Changing a minibinder against a DUF2188 domain, one residue at a time

The target is a DUF2188 domain-containing protein from an unclassified Tardiphaga.

Target sequence: MAHYKAYFIGRDGRFIKAKDIIQDDDPAAIIAARAMIGMHAIELWERDRRIVQFEAIRQGAPDLQPSGATP

Starting minibinder: MPTIAESDDRLAVVLENEEKGREIMVIYSPKDGRARGAYTDRDNDIISVSVPAEKPASSAGKRAAARRLLHILLSEAGSFEDFDAEEAFELLR

All structures and binding effects described here are computed predictions, not measurements.

The first variant is A5S, in the binder's first strand, where alanine rests against target D48. Predicted affinity increases, and this becomes the current lead. S5 keeps that contact and adds a backbone hydrogen bond to D48. The bond does not need serine's hydroxyl, so the benefit may come from how the strand settles.

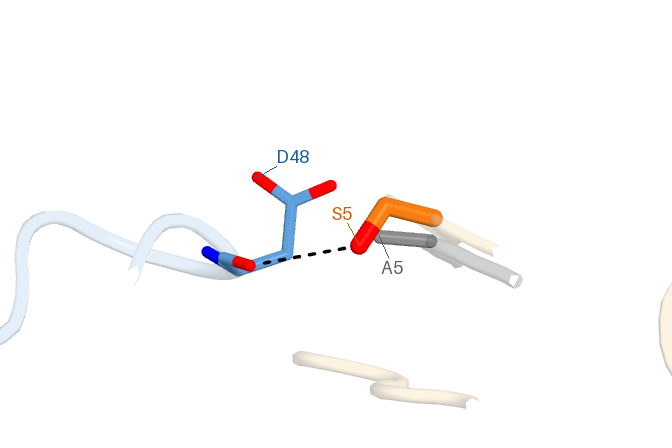
A5S beside target D48, with the old side chain in gray, the new one in orange and target residues in blue. Dashes in these pictures mark polar contacts in a single prediction; the discussion ignores those that don't recur across predictions.

A12H changes a second-strand alanine that lies against target W45 and D48. The variant scores below the current lead. Its binding arrangement cannot be modelled reliably, but a histidine ring may be too large for this space.

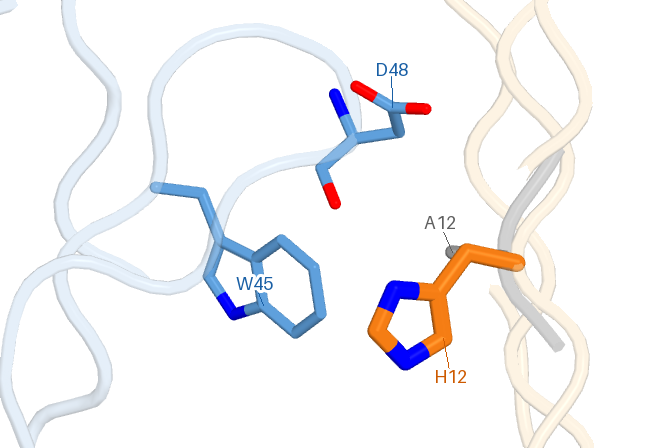
A12H with target W45 and D48.

In the fifth strand, I46D replaces an isoleucine touching target F15, I16 and K17. This is expected to reduce affinity. The modelled placement is uncertain, though trading a hydrophobic side chain for a charge plausibly spoils the packing there.

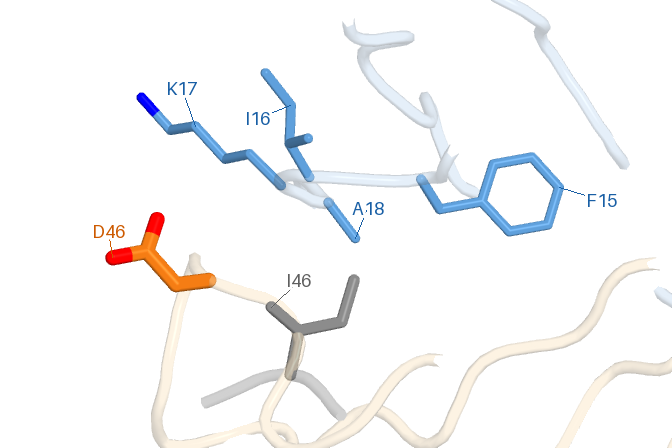
I46D, overlaid on the earlier design's pose, with target F15, I16, K17 and A18.

Nearby, S48Q alters a serine that touches target F15 and hydrogen bonds to its backbone. The variant is expected to be a much weaker binder. No trustworthy complex emerges, so it is only a guess that glutamine is too long for this close approach.

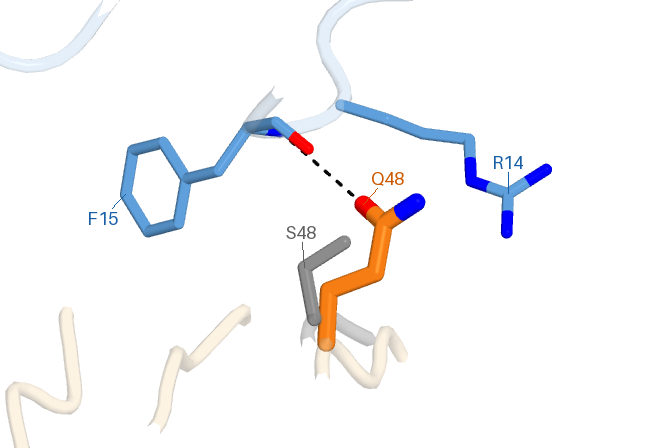
S48Q with target R14 and F15.

E23D shortens a third-strand glutamate that forms a salt bridge with target K5 and a hydrogen bond with target Y7. Predicted affinity is about the same, and E23 stays. Aspartate gives up the Y7 bond and sits near the like-charged target D20, but it still pairs with K5, which may be enough.

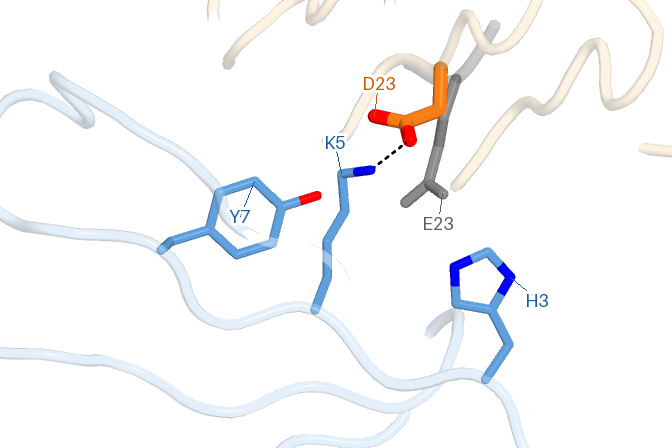
E23D with target H3, K5 and Y7.

E16Y replaces a second-strand glutamate that forms a salt bridge with target R47. The change is expected to enhance affinity and is carried forward. Y16 lies against target H3 and R47, while binder E23 takes over the pairing with R47. Hydrogen bonds also appear from the binder's I4 backbone to target D48 and from binder N44 to target D20. The ring probably adds contact surface without leaving the arginine unpaired.

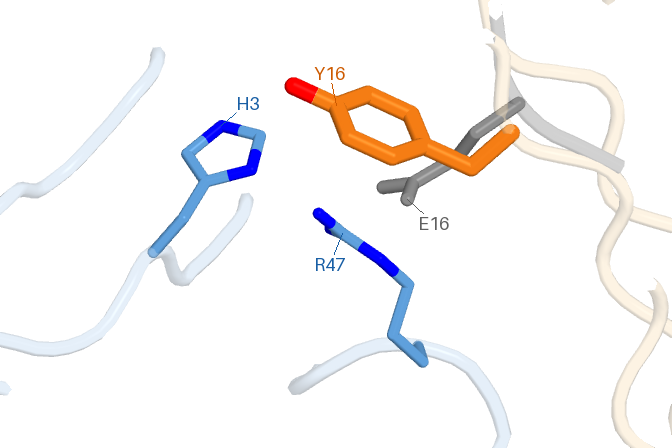
E16Y with target H3 and R47.

I4F changes a first-strand residue whose backbone hydrogen bonds to target D48. The variant scores level with the current lead and is set aside. F4 keeps the bond, as one might expect of a main-chain contact. Binder T3 and S5 gain hydrogen bonds to D48, with no evident benefit.

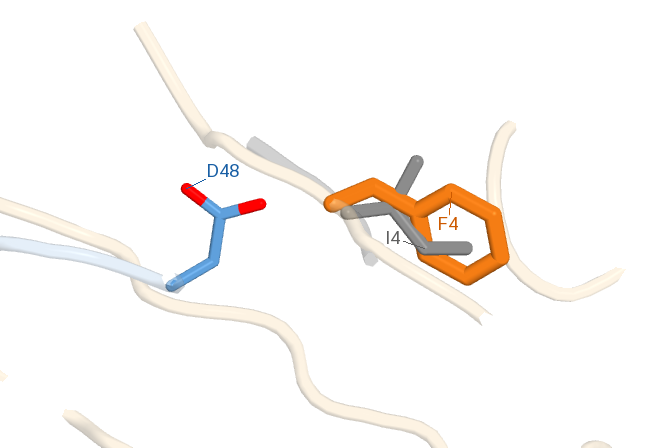
I4F with target D48.

S5A restores the original alanine where serine touches target D48 and bonds to it through the backbone. Predicted affinity is essentially unchanged, so S5 remains. Alanine now makes the same contacts, and binder T3 gains a hydrogen bond to D48. Whatever serine contributed earlier, its hydroxyl seems dispensable in this background.

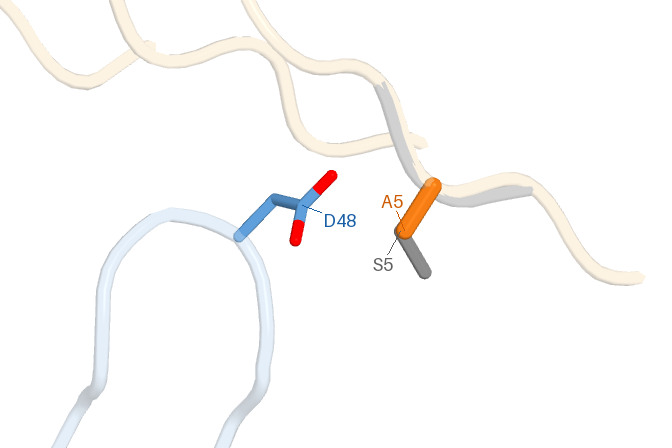
S5A with target D48.

In the third strand, M25L changes a methionine nestled among target Y7, F15 and W45. The variant is expected to be a stronger binder and becomes the current lead. Leucine touches the same aromatic residues, and the salt bridge from binder E23 to target K5 drops out. The contacts alone do not explain the gain, but a less flexible hydrophobic side chain may fit at a lower entropic cost.

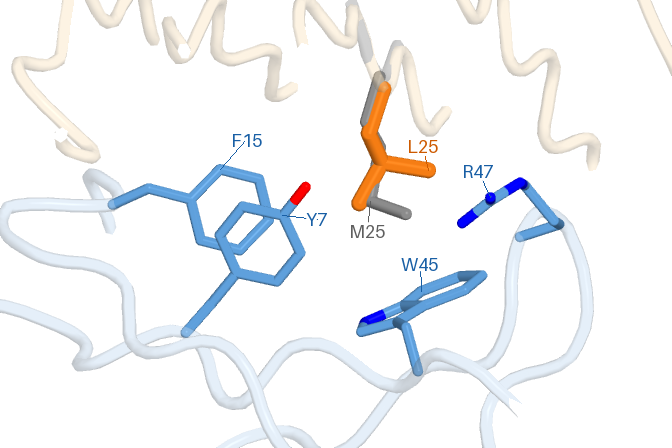
M25L with target Y7, F15, W45 and R47.

A12P changes the second-strand alanine, which now touches only target W45. Predicted affinity decreases sharply. Proline reaches both W45 and D48, but binder S5 loses its hold on D48. Lacking a backbone NH, proline likely distorts the strand and disturbs its neighbour.

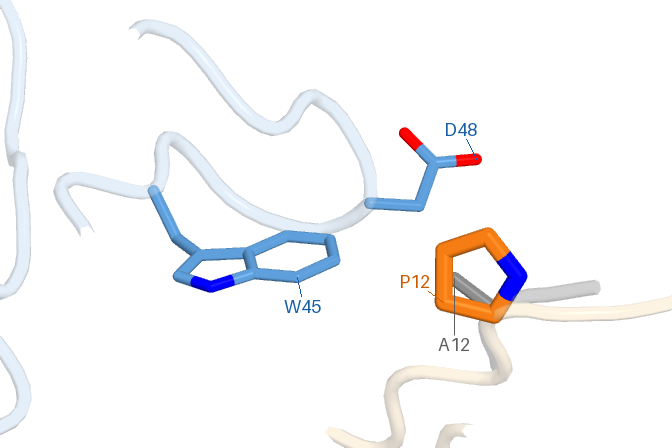
A12P with target W45 and D48.

M1G trims the binder's first residue, which lies in a loop and has no persistent contact with the target. The variant scores about the same and is not kept. Glycine makes no lasting contact either, and the return of binder E23's salt bridge to target K5 brings no clear advantage.

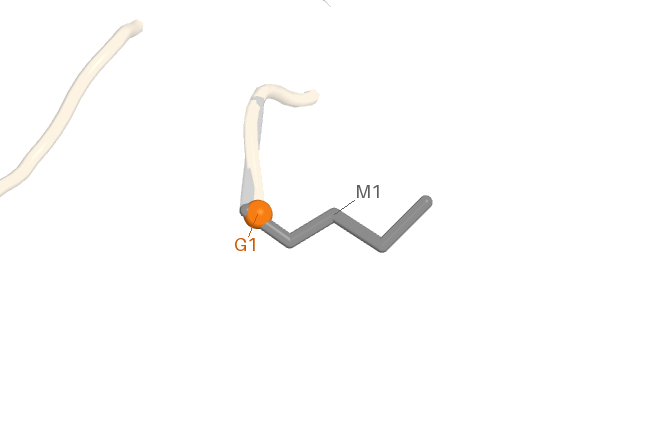
M1G, with no target residue near enough to draw.

R10W replaces a second-strand arginine that sits near the like-charged target R50. This is expected to reduce affinity. Tryptophan removes the apparent repulsion and lies against target W45 and R50, while binder R34 loses a hydrogen bond to the backbone of target D12. A bulky ring here may shift the surrounding interface.

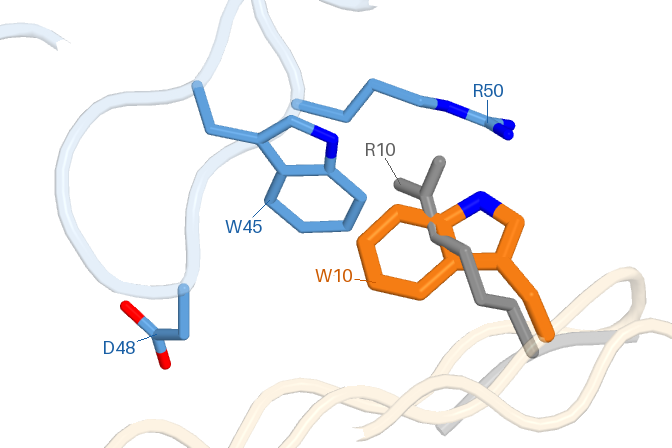
R10W with target W45, D48 and R50.

I27R changes a third-strand isoleucine in contact with target F15 and W45. The variant scores above the current lead and takes its place. R27 keeps both contacts and forms a salt bridge with target E43, which binder R36 relinquishes. Binder T3 also engages target D48, and binder E23 again pairs with target K5. Arginine probably suits the site because its long stem can lie along aromatic rings while its charged tip reaches the acid.

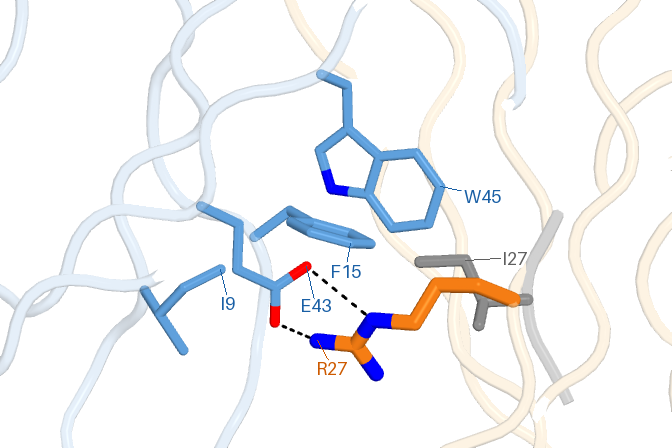
I27R with target I9, F15, E43 and W45.

R10F returns to the arginine near target R50. The variant is expected to be a far weaker binder. Like tryptophan, phenylalanine touches target W45 and R50. Meanwhile binder R27 leaves target F15 and approaches R50, binder Y16 leaves target H3, and binder T3 loses its hydrogen bond to target D48. Both aromatic replacements seem to gain local packing at the expense of contacts elsewhere.

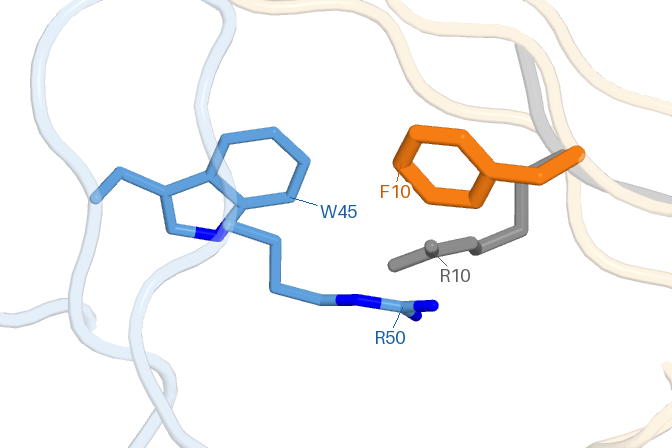
R10F with target W45 and R50.

V49S changes a fifth-strand valine that has no regular contact with the target. Predicted affinity increases, and the change joins the current lead. Serine also stays clear of the target, so the contacts offer no explanation. An indirect effect on the strand carrying binder I46 and S48 is possible.

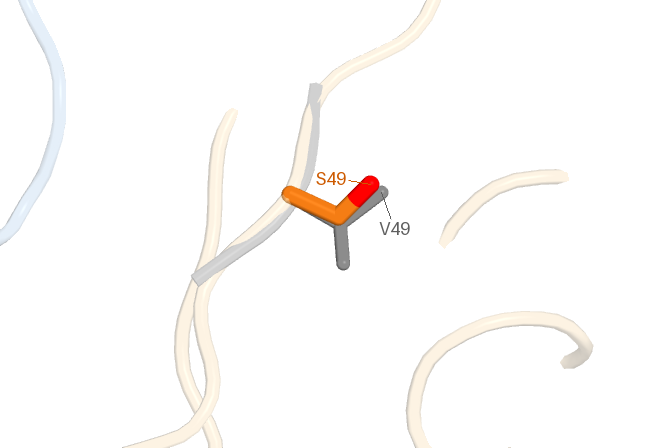
V49S, with no target residue near enough to draw.

E23L replaces the glutamate that now forms salt bridges with target K5 and R47. The variant scores far below the current lead. Leucine only grazes target K5 and Y7, and binder T40 loses its hydrogen bond to K5. Since aspartate was tolerated earlier, the negative charge probably matters more than the exact length.

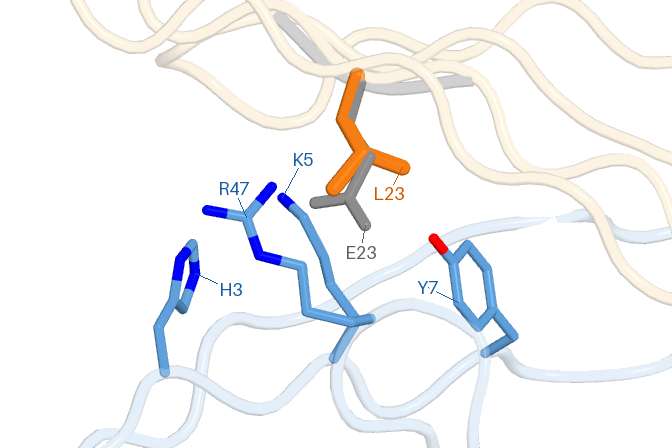
E23L with target H3, K5, Y7 and R47.

The best design overall carries A5S/E16Y/M25L/I27R/V49S. It is expected to be a much stronger binder than the starting design, and its interface is modelled with confidence.

Final sequence: MPTISESDDRLAVVLYNEEKGREILVRYSPKDGRARGAYTDRDNDIISSSVPAEKPASSAGKRAAARRLLHILLSEAGSFEDFDAEEAFELLR

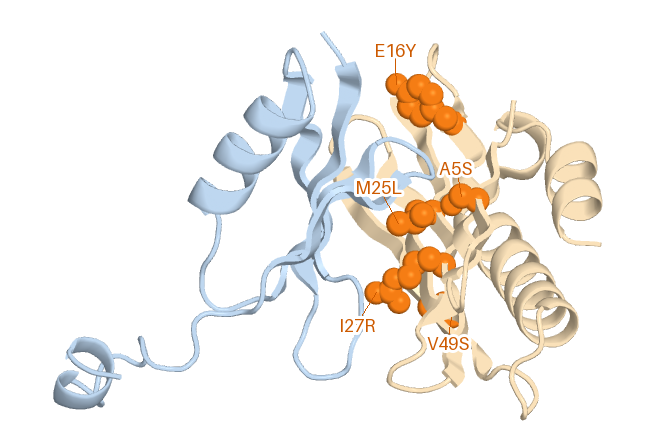
The final complex, with the target in pale blue, the binder in pale orange and side chains that differ from the start as orange spheres.

The predictions favor a binder that covers the target's aromatic patch of Y7, F15 and W45 and matches the charges around it. On that patch, they prefer leucine at binder position 25 and arginine at 27, which also reaches target E43. Position 23 calls for an acid facing target K5 and R47, and position 16 does well with a tyrosine against target H3 and R47.

Along the target strand next to F15, the models favor keeping the binder's hydrophobic I46 and small, hydrogen-bonding S48, though the replacements tried there gave uncertain structures. Binder position 12 fares best as a small alanine against target W45. Binder positions 4 and 5 hold target D48 through the backbone and allow some latitude in side chain. Serine is preferred to valine at binder position 49, for reasons that remain unclear.

In the binder, the predictions argue against histidine or proline at 12, leucine at 23, aspartate at 46 and glutamine at 48. They also disfavor tryptophan or phenylalanine at 10, where arginine does better despite the like charge beside it.